The target, oxaloacetate tautomerase from Strongyloidea (possibly a single domain): MNLNQEVELGIVIGRNAKNVARSEAMSYIGGYTVALDITARDFQDEAKQSGNPWFLAKSFDTSCPISKFIPKEEVEDPHKEEIFCIINGVEKQRSRTDMMIFDVPYLMEFITRFVTLSKGDLLLTGTPAGVCRILPGDSIEFGITNRITSKFVVQ

The starting minibinder: SEAEREAEAAIAFRMLDEFVEPMRAKGLLTSGLERDYAAIRASSYPTTKQVIRLMQKYGMWERDRQQ

Structure prediction before any mutation:
């Protein structure tokens, strides 16, 4: 099975959010994580051909490694951080969070126009360049530079 | 229920279109995004979760432009 890794900044919702204005968005955040979103590449390709269940590759990553929770008070600005992923000692991803196309206020305003986000919900923000294949036994370090590092061994 | 699935589908279709239009305007509409958009658009009962996953895959980082 071909699996790919995707390091992502996670936004933990701090209170129920619906119809949130951009200027108020940050007040709804409880904190942050960094996550390793693992995608089953073979299922994703097969699902695309079928035209309907393409998202099964994402739902297949039921053991998504997630860092310890980082309270929002410890992070002045989530857009002034750097996330990274190192596999077997080789850096595969490293990017500043100010390179996100859609920042946290945009995501909060857009998504909450359509759905209510609940306290404790995790919203992953996508992954920077450097997505690569992983194999059983790979040792992965991922985190936020100068803040947190998490380790995961692919099973 | 059927009614609940239809109501969510209507929301999901609106959400999908409102996400994709700005991406197209910004020149960010890749062949992959077009394919996945079309697949969701052709679905009978898309969910808002599926649209959020599409946003995560295509719209949140300048992955190719960071290099």
């Amino acid at each position: 099975m071909n699996l790919n890794q995707e390091v992502e900044l996670g936004i933990v919702i701090g209170r129920n959010a619906k119809n949130v204005a951009r200027s108020e968005a940050m007040s709804y955040i409880g904190g942050y994580t960094v996550a390793l979103d693992i995608t089953a590449r073979d299922f994703q390709d097969e699902a695309k051909q079928s035209g309907n269940p393409w998202f099964l590759a994402k739902s297949f990553d039921t053991s998504c490694p997630i860092s310890k929770f980082i309270p929002k008070e410890e992070v002045e600005d989530p857009h002034k951080e750097e996330i990274f992923c190192i596999i077997n000692g080789v850096e595969k991803q490293r990017s500043r969070t100010d390179m996100m196309i859609f920042d946290v206020p945009y995501l909060m305003e857009f998504i909450t126009r359509f759905v209510t986000l609940s306290k404790g919900d995790l919203l992953l923000t996508g992954t920077p360049a450097g997505v690569c294949r992983i194999l059983p036994g790979d040792s992965i370090e991922f985190g936020i530079t100068n803040r947190i590092t998490s380790k995961f061994v692919v099973q | 229920s059927e009614a609940e699935r239809e109501a969510e589908a209507a929301i999901a279709f609106r959400m999908l279109d409102e996400f994709v239009e700005p991406m197209r305007a910004k020149g960010l509409l890749t062949s992959g995004l077009e394919r996945d958009y079309a697949a969701i658009r052709a679905s009978s009962y898309p969910t808002t979760k599926q649209v959020i996953r599409l946003m995560q895959k295509y719209g949140m980082w300048e992955r190719d432009r960071q290099q």

The site has two neighbouring parts. The binder's first and third helices cover a greasy patch formed by target F102, F110, I111 and F114. The binder's tail loop runs between target stretches M99–I101 and T125–P128, which offer backbone groups for hydrogen bonding.

All structures and outcomes here are computed, and none comes from measurement. Each candidate is compared with its parent, the best design up to that point.

## S43→N and W61→R

Binder S43 has no steady contact. W61 fills a pocket lined by target I83, S95–T97, M99, M100 and G126–P128, hydrogen-bonding to the T125 and G126 backbone. Predicted binding after these replacements is improved, and both carry forward.

The pose shifts. R61 pairs backbones with target M99, binder G59 takes over the pairing with target I101, and binder M60 now lies in the pocket. N43 only grazes the target. The loop seems to have slid by one residue, though the contacts do not explain why this helps.

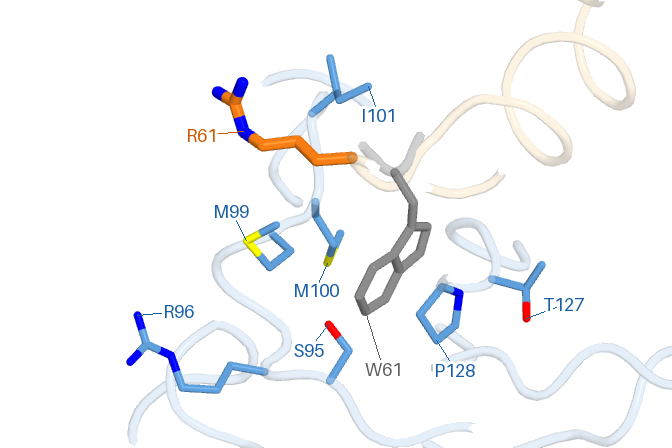
W61→R near target M99, I101 and P128, with the old side chain gray, the new one orange and target residues blue. These views use one predicted model apiece and draw its polar contacts as dashes; some don't hold up in repeat predictions, and the text doesn't count them.

## M60→W and E62→Q

Binder M60 lies against target M99, M100 and G126–P128, while E62 brushes target A129. With these replacements, the complex is predicted to be more stable, and this candidate becomes the parent.

W60 reaches target I83 and T97 and hydrogen-bonds to T125 and G126, much as W61 once did. Q62 bonds to the backbone of target T127 and A129. Either could help: tryptophan combines bulk with an NH donor, and glutamine has a donor that glutamate lacks.

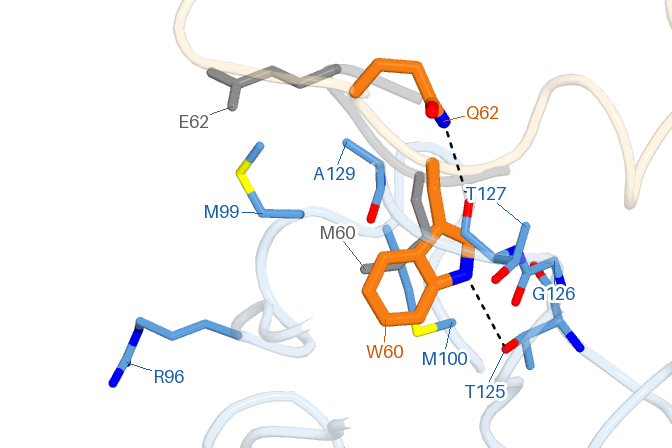
M60→W and E62→Q near target M99, M100, T125–T127 and A129.

## Q56→L, K57→I and G59→E

Binder Q56 hydrogen-bonds to the backbone of target L124, K57 is near the like-charged target K48, and G59 pairs with target I101. Swapped into the parent, these replacements impair predicted binding.

L56 meets target L107 and T125 but cannot keep the hydrogen bond, and I57 has no steady partner. E59 adds contacts around target F102, while binder Q62 loses target A129. Crowding the loop with a charge, or losing polar bonds, may outweigh the new packing.

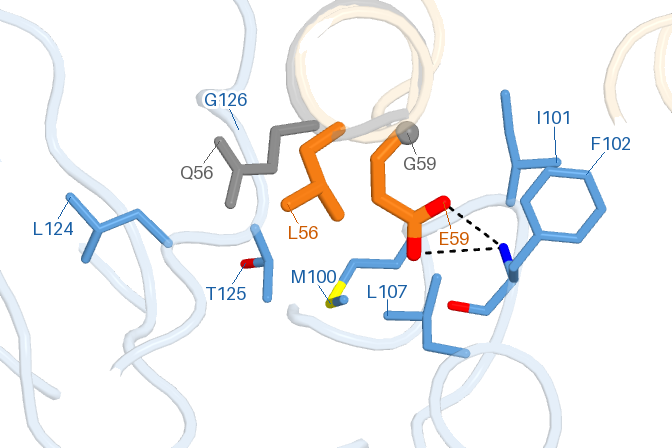
G59→E and Q56→L near target M100–F102, L107, L124 and T125.

## F19→G, R53→Q and L54→I

Binder F19 rests on target F102 and F110. R53 skims target F55 and K58, and L54 skims W54. With this trio, the binder is expected to bind far worse.

Q53 meets target K58, I54 loses contact, and G19 hardly reaches either ring. F19→G is the likeliest culprit, since glycine leaves a hole and tends to destabilize helices.

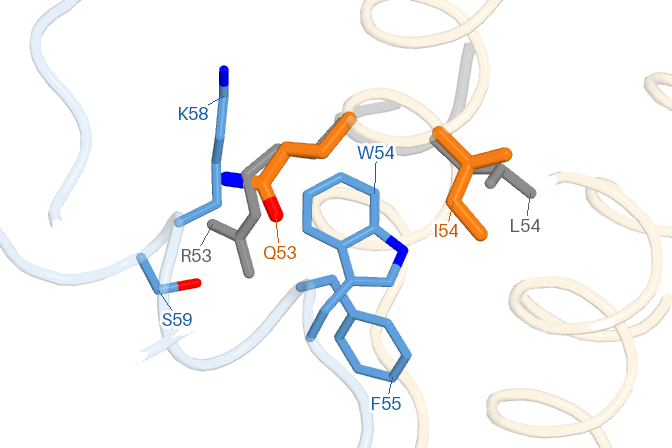
R53→Q and L54→I near target W54, F55, K58 and S59.

## G59→L and W60→F

Binder G59 pairs with target I101, and W60 occupies the pocket. This form of the binder is predicted to grip the target less tightly.

L59 keeps the pairing and adds target L107 and T125. F60 stays in the pocket but loses target I83, T97 and the hydrogen bonds. The smaller ring, which has no donor, plausibly costs more than leucine adds.

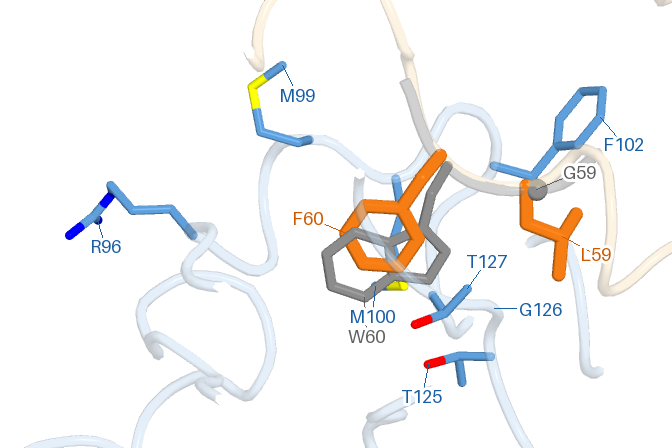
W60→F and G59→L near target M99, M100, F102 and T125–T127.

## R35→F and Q62→H

Binder R35 has no steady partner, while Q62 bonds to the backbone of target T127 and A129. By prediction, this candidate binds less tightly than the parent.

F35 gains target K48. H62 still touches target A129 but forms neither bond, perhaps because its rigid ring cannot place a donor where glutamine does.

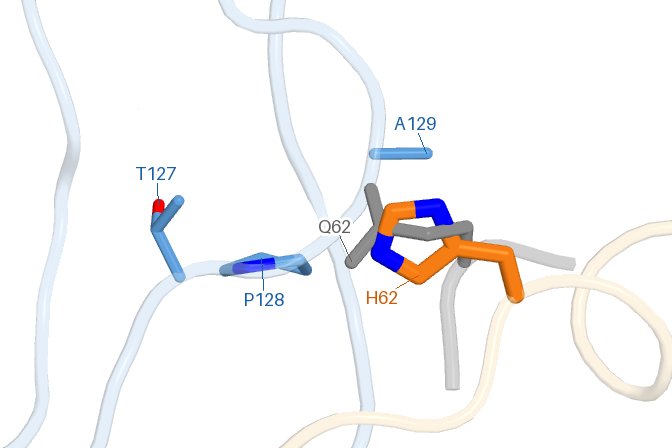
Q62→H near target T127, P128 and A129.

## L54→E and R61→L

Binder L54 grazes target W54. R61 lies against target M99 and I101 and hydrogen-bonds to the backbone of D98 and M99. Predicted binding after these replacements is greatly reduced.

L61 retains the M99 and I101 contacts but loses the D98 bond. E54 presses against target W54, and binder M55 leaves target I111. An acid may be a poor substitute for a leucine that probably helps hold the binder's helices together.

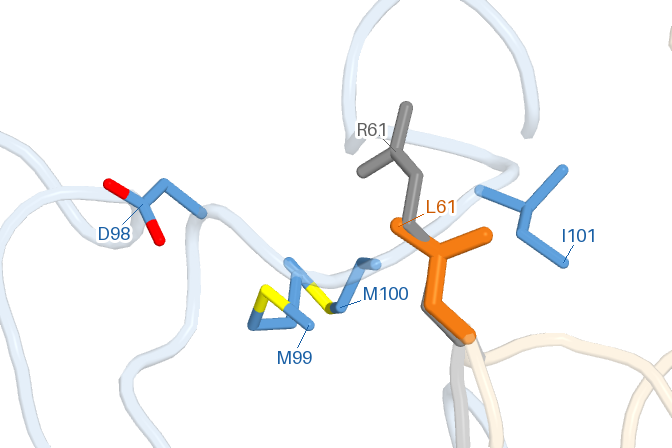
R61→L near target D98–I101.

## R53→N and Q62→E

Binder R53 lightly contacts target F55 and K58, and Q62 bonds to target T127 and A129. Assuming the binder acquires these replacements, the modelled complex is less stable.

N53 meets target W54, while E62 loses its hydrogen bonds. As with histidine, the result suggests that glutamine's amide suits this backbone; a charged carboxylate cannot donate to carbonyls.

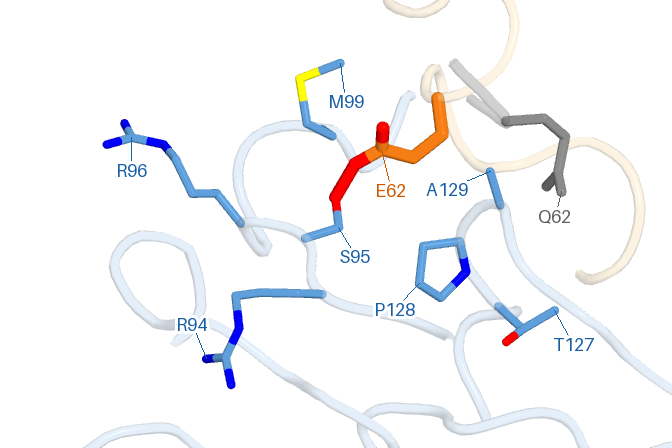
Q62→E near target R94–R96, M99 and T127–A129.

## M15→I and R35→A

Binder M15 contacts target F110, I111 and F114, whereas R35 has no steady contact. Swapped into the parent, this pair severely impairs predicted binding.

A35 stays clear of the target. I15 keeps both phenylalanines but misses I111. Binder M55 also loses target I111, and binder T48 loses target V115. Methionine's long, flexible chain probably reaches where branched isoleucine cannot.

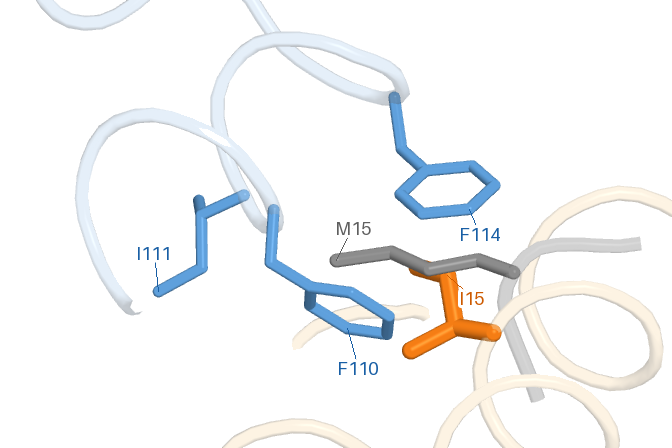
M15→I near target F110, I111 and F114.

## E18→I and D36→N

Binder E18 lies against target F110 and F114 and forms a salt bridge with R113. Binder D36 brushes target W54. With these replacements, the binder ends up binding far worse in the prediction.

I18 retains the ring contacts without the bridge, N36 loses contact, and binder M15 and M55 both leave target I111. The charge pair may help position the first helix.

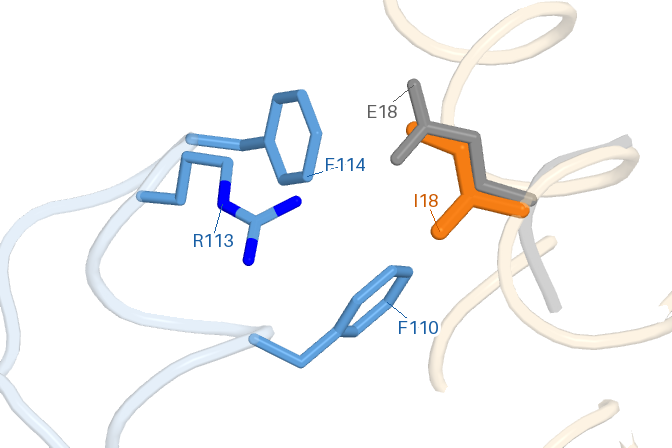
E18→I near target F110, R113 and F114, with the old binder laid onto the new pose.

## R14→S and R61→L

Binder R14 just reaches target F114, and R61 bonds to the backbone of target D98 and M99. This form is expected to grip the target less tightly.

S14 grazes F114 much as arginine did, and L61 again lacks the D98 bond. That shared loss points toward arginine at 61. The steeper drop alongside L54→E hints that position 54 matters too.

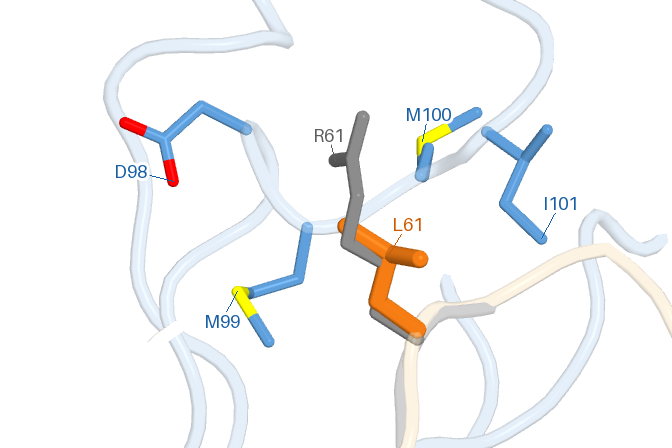
R61→L beside target D98, M99, M100 and I101.

## R14→Y, Q50→F and R63→V

Binder R14 skims target F114, Q50 rests against target F55, and R63 skims target M99. This candidate is predicted to bind much less tightly than the parent.

Y14 settles against F114, but F50 and V63 have no steady partners. Binder I11, M15 and T48 lose target F114, I111 and V115, respectively. The tyrosine may displace the contacts that seat the helices.

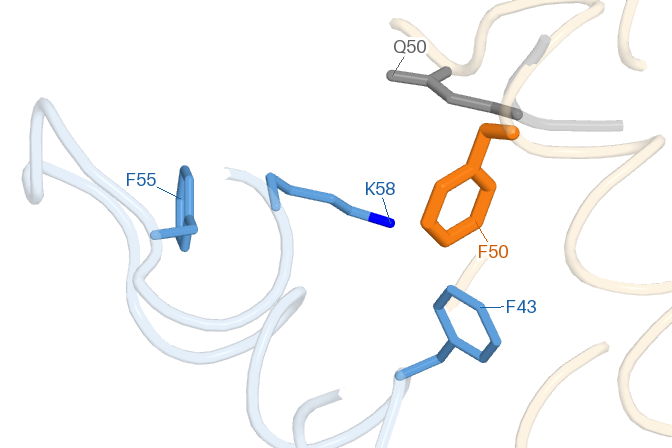
Q50→F near target F43, F55 and K58.

## F19→I and Y58→M

Binder F19 contacts target F102 and F110, and Y58 brushes target I101 and F102. Predicted binding after these replacements is sharply reduced.

I19 keeps both partners and adds target Y106, while M58 contacts the target as lightly as tyrosine did. These contacts do not explain the drop. Together with F19→G, it suggests that an aromatic ring matters here.

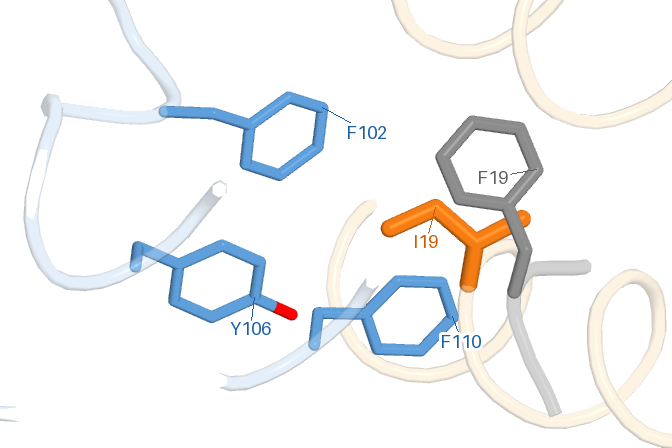
F19→I near target F102, Y106 and F110.

## P22→D, L28→E and D64→E

Binder P22 and D64 have no steady contacts, and L28 lies against target I101. Assuming the binder acquires these replacements, the complex is predicted to be more stable, and all three carry forward.

D22 meets target F102 and hydrogen-bonds to Y106. E28 keeps I101, E64 reaches target M99, and binder K26 joins target F102. Removing a proline may also relax the first helix, though no replacement can be credited alone.

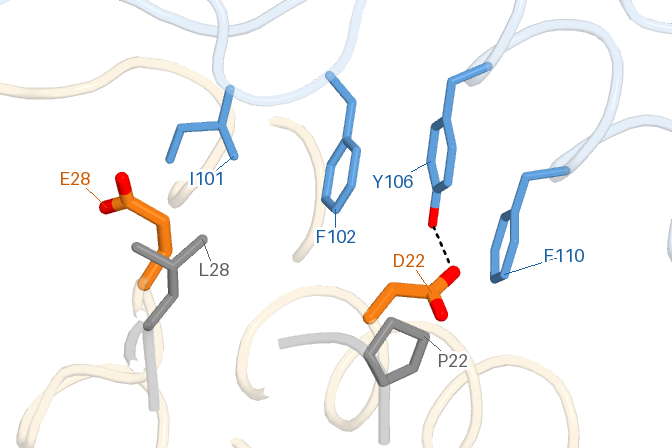
P22→D and L28→E near target I101, F102, Y106 and F110.

## R14→I, M15→L and W60→F

Binder R14 grazes target F114, M15 spans target F110, I111 and F114, and W60 fills the pocket. Swapped into the parent, these replacements strongly impair predicted binding.

I14 loses contact, L15 misses I111 as isoleucine did, and F60 again lacks the hydrogen bonds. Both parts of the interface seem to suffer.

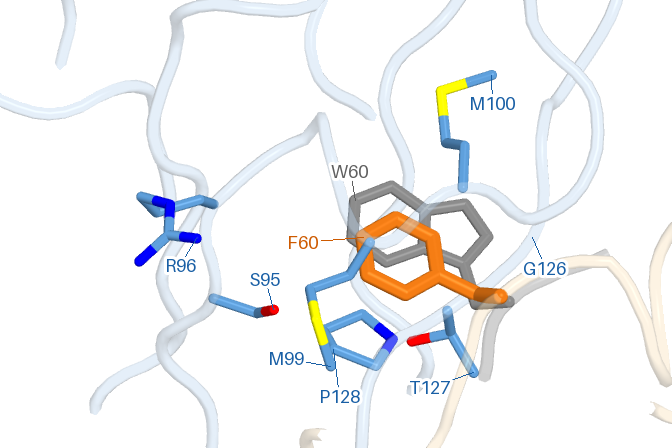
W60→F near target S95, R96, M99, M100 and G126–P128.

## R53→K and R63→L

Binder R53 lightly touches target W54, F55, K58 and S59, and R63 brushes target M99. With this pair, the binder is expected to bind about as well as before, so the parent stays.

K53 leans on W54, and L63 still only brushes M99. These peripheral positions seem to tolerate the exchange.

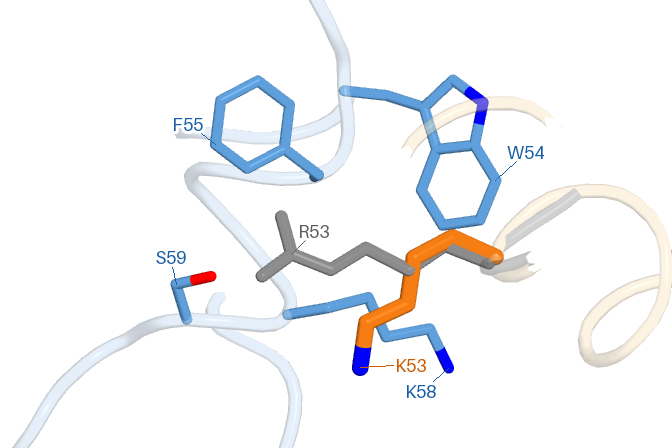
R53→K near target W54, F55, K58 and S59.

## What the predictions favor

The best design carries P22→D, L28→E, S43→N, M60→W, W61→R, E62→Q and D64→E, and is predicted to bind far better than the start, with a confidently modelled interface.

Its sequence: SEAEREAEAAIAFRMLDEFVEDMRAKGELTSGLERDYAAIRANSYPTTKQVIRLMQKYGWRQRERQQ

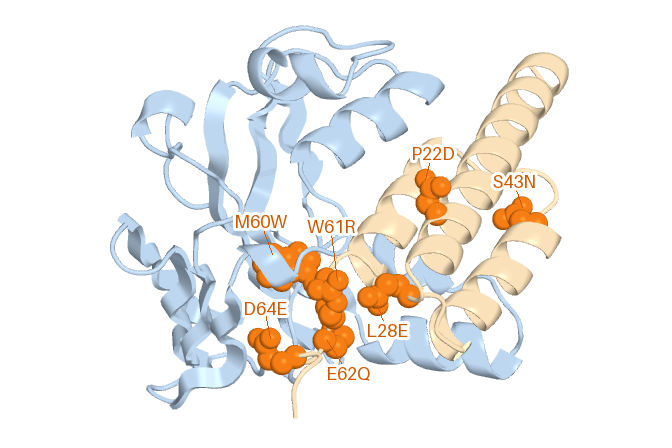
The final complex, with the target pale blue, the binder pale orange and changed side chains as orange spheres.

Replacements always came in groups, so individual preferences are inferences. In the binder's loop, the predictions favor tryptophan at 60, filling the pocket and bonding to target T125 and G126. Around it, they favor glycine at 59, arginine at 61 along target M99, and glutamine at 62 for the T127 and A129 backbone.

On the binder's helices, they favor methionine at 15 to reach target I111, an aromatic at 19 against target F102 and F110, and acids at 18 and 22 for target R113 and Y106. Leucine at 54 and glutamine at 56 also appear worth keeping.

The predictions argue against shrinking the pocket residue, branching the side chain at 15, or trading hydrogen bonds and the salt bridge for extra hydrophobic contact.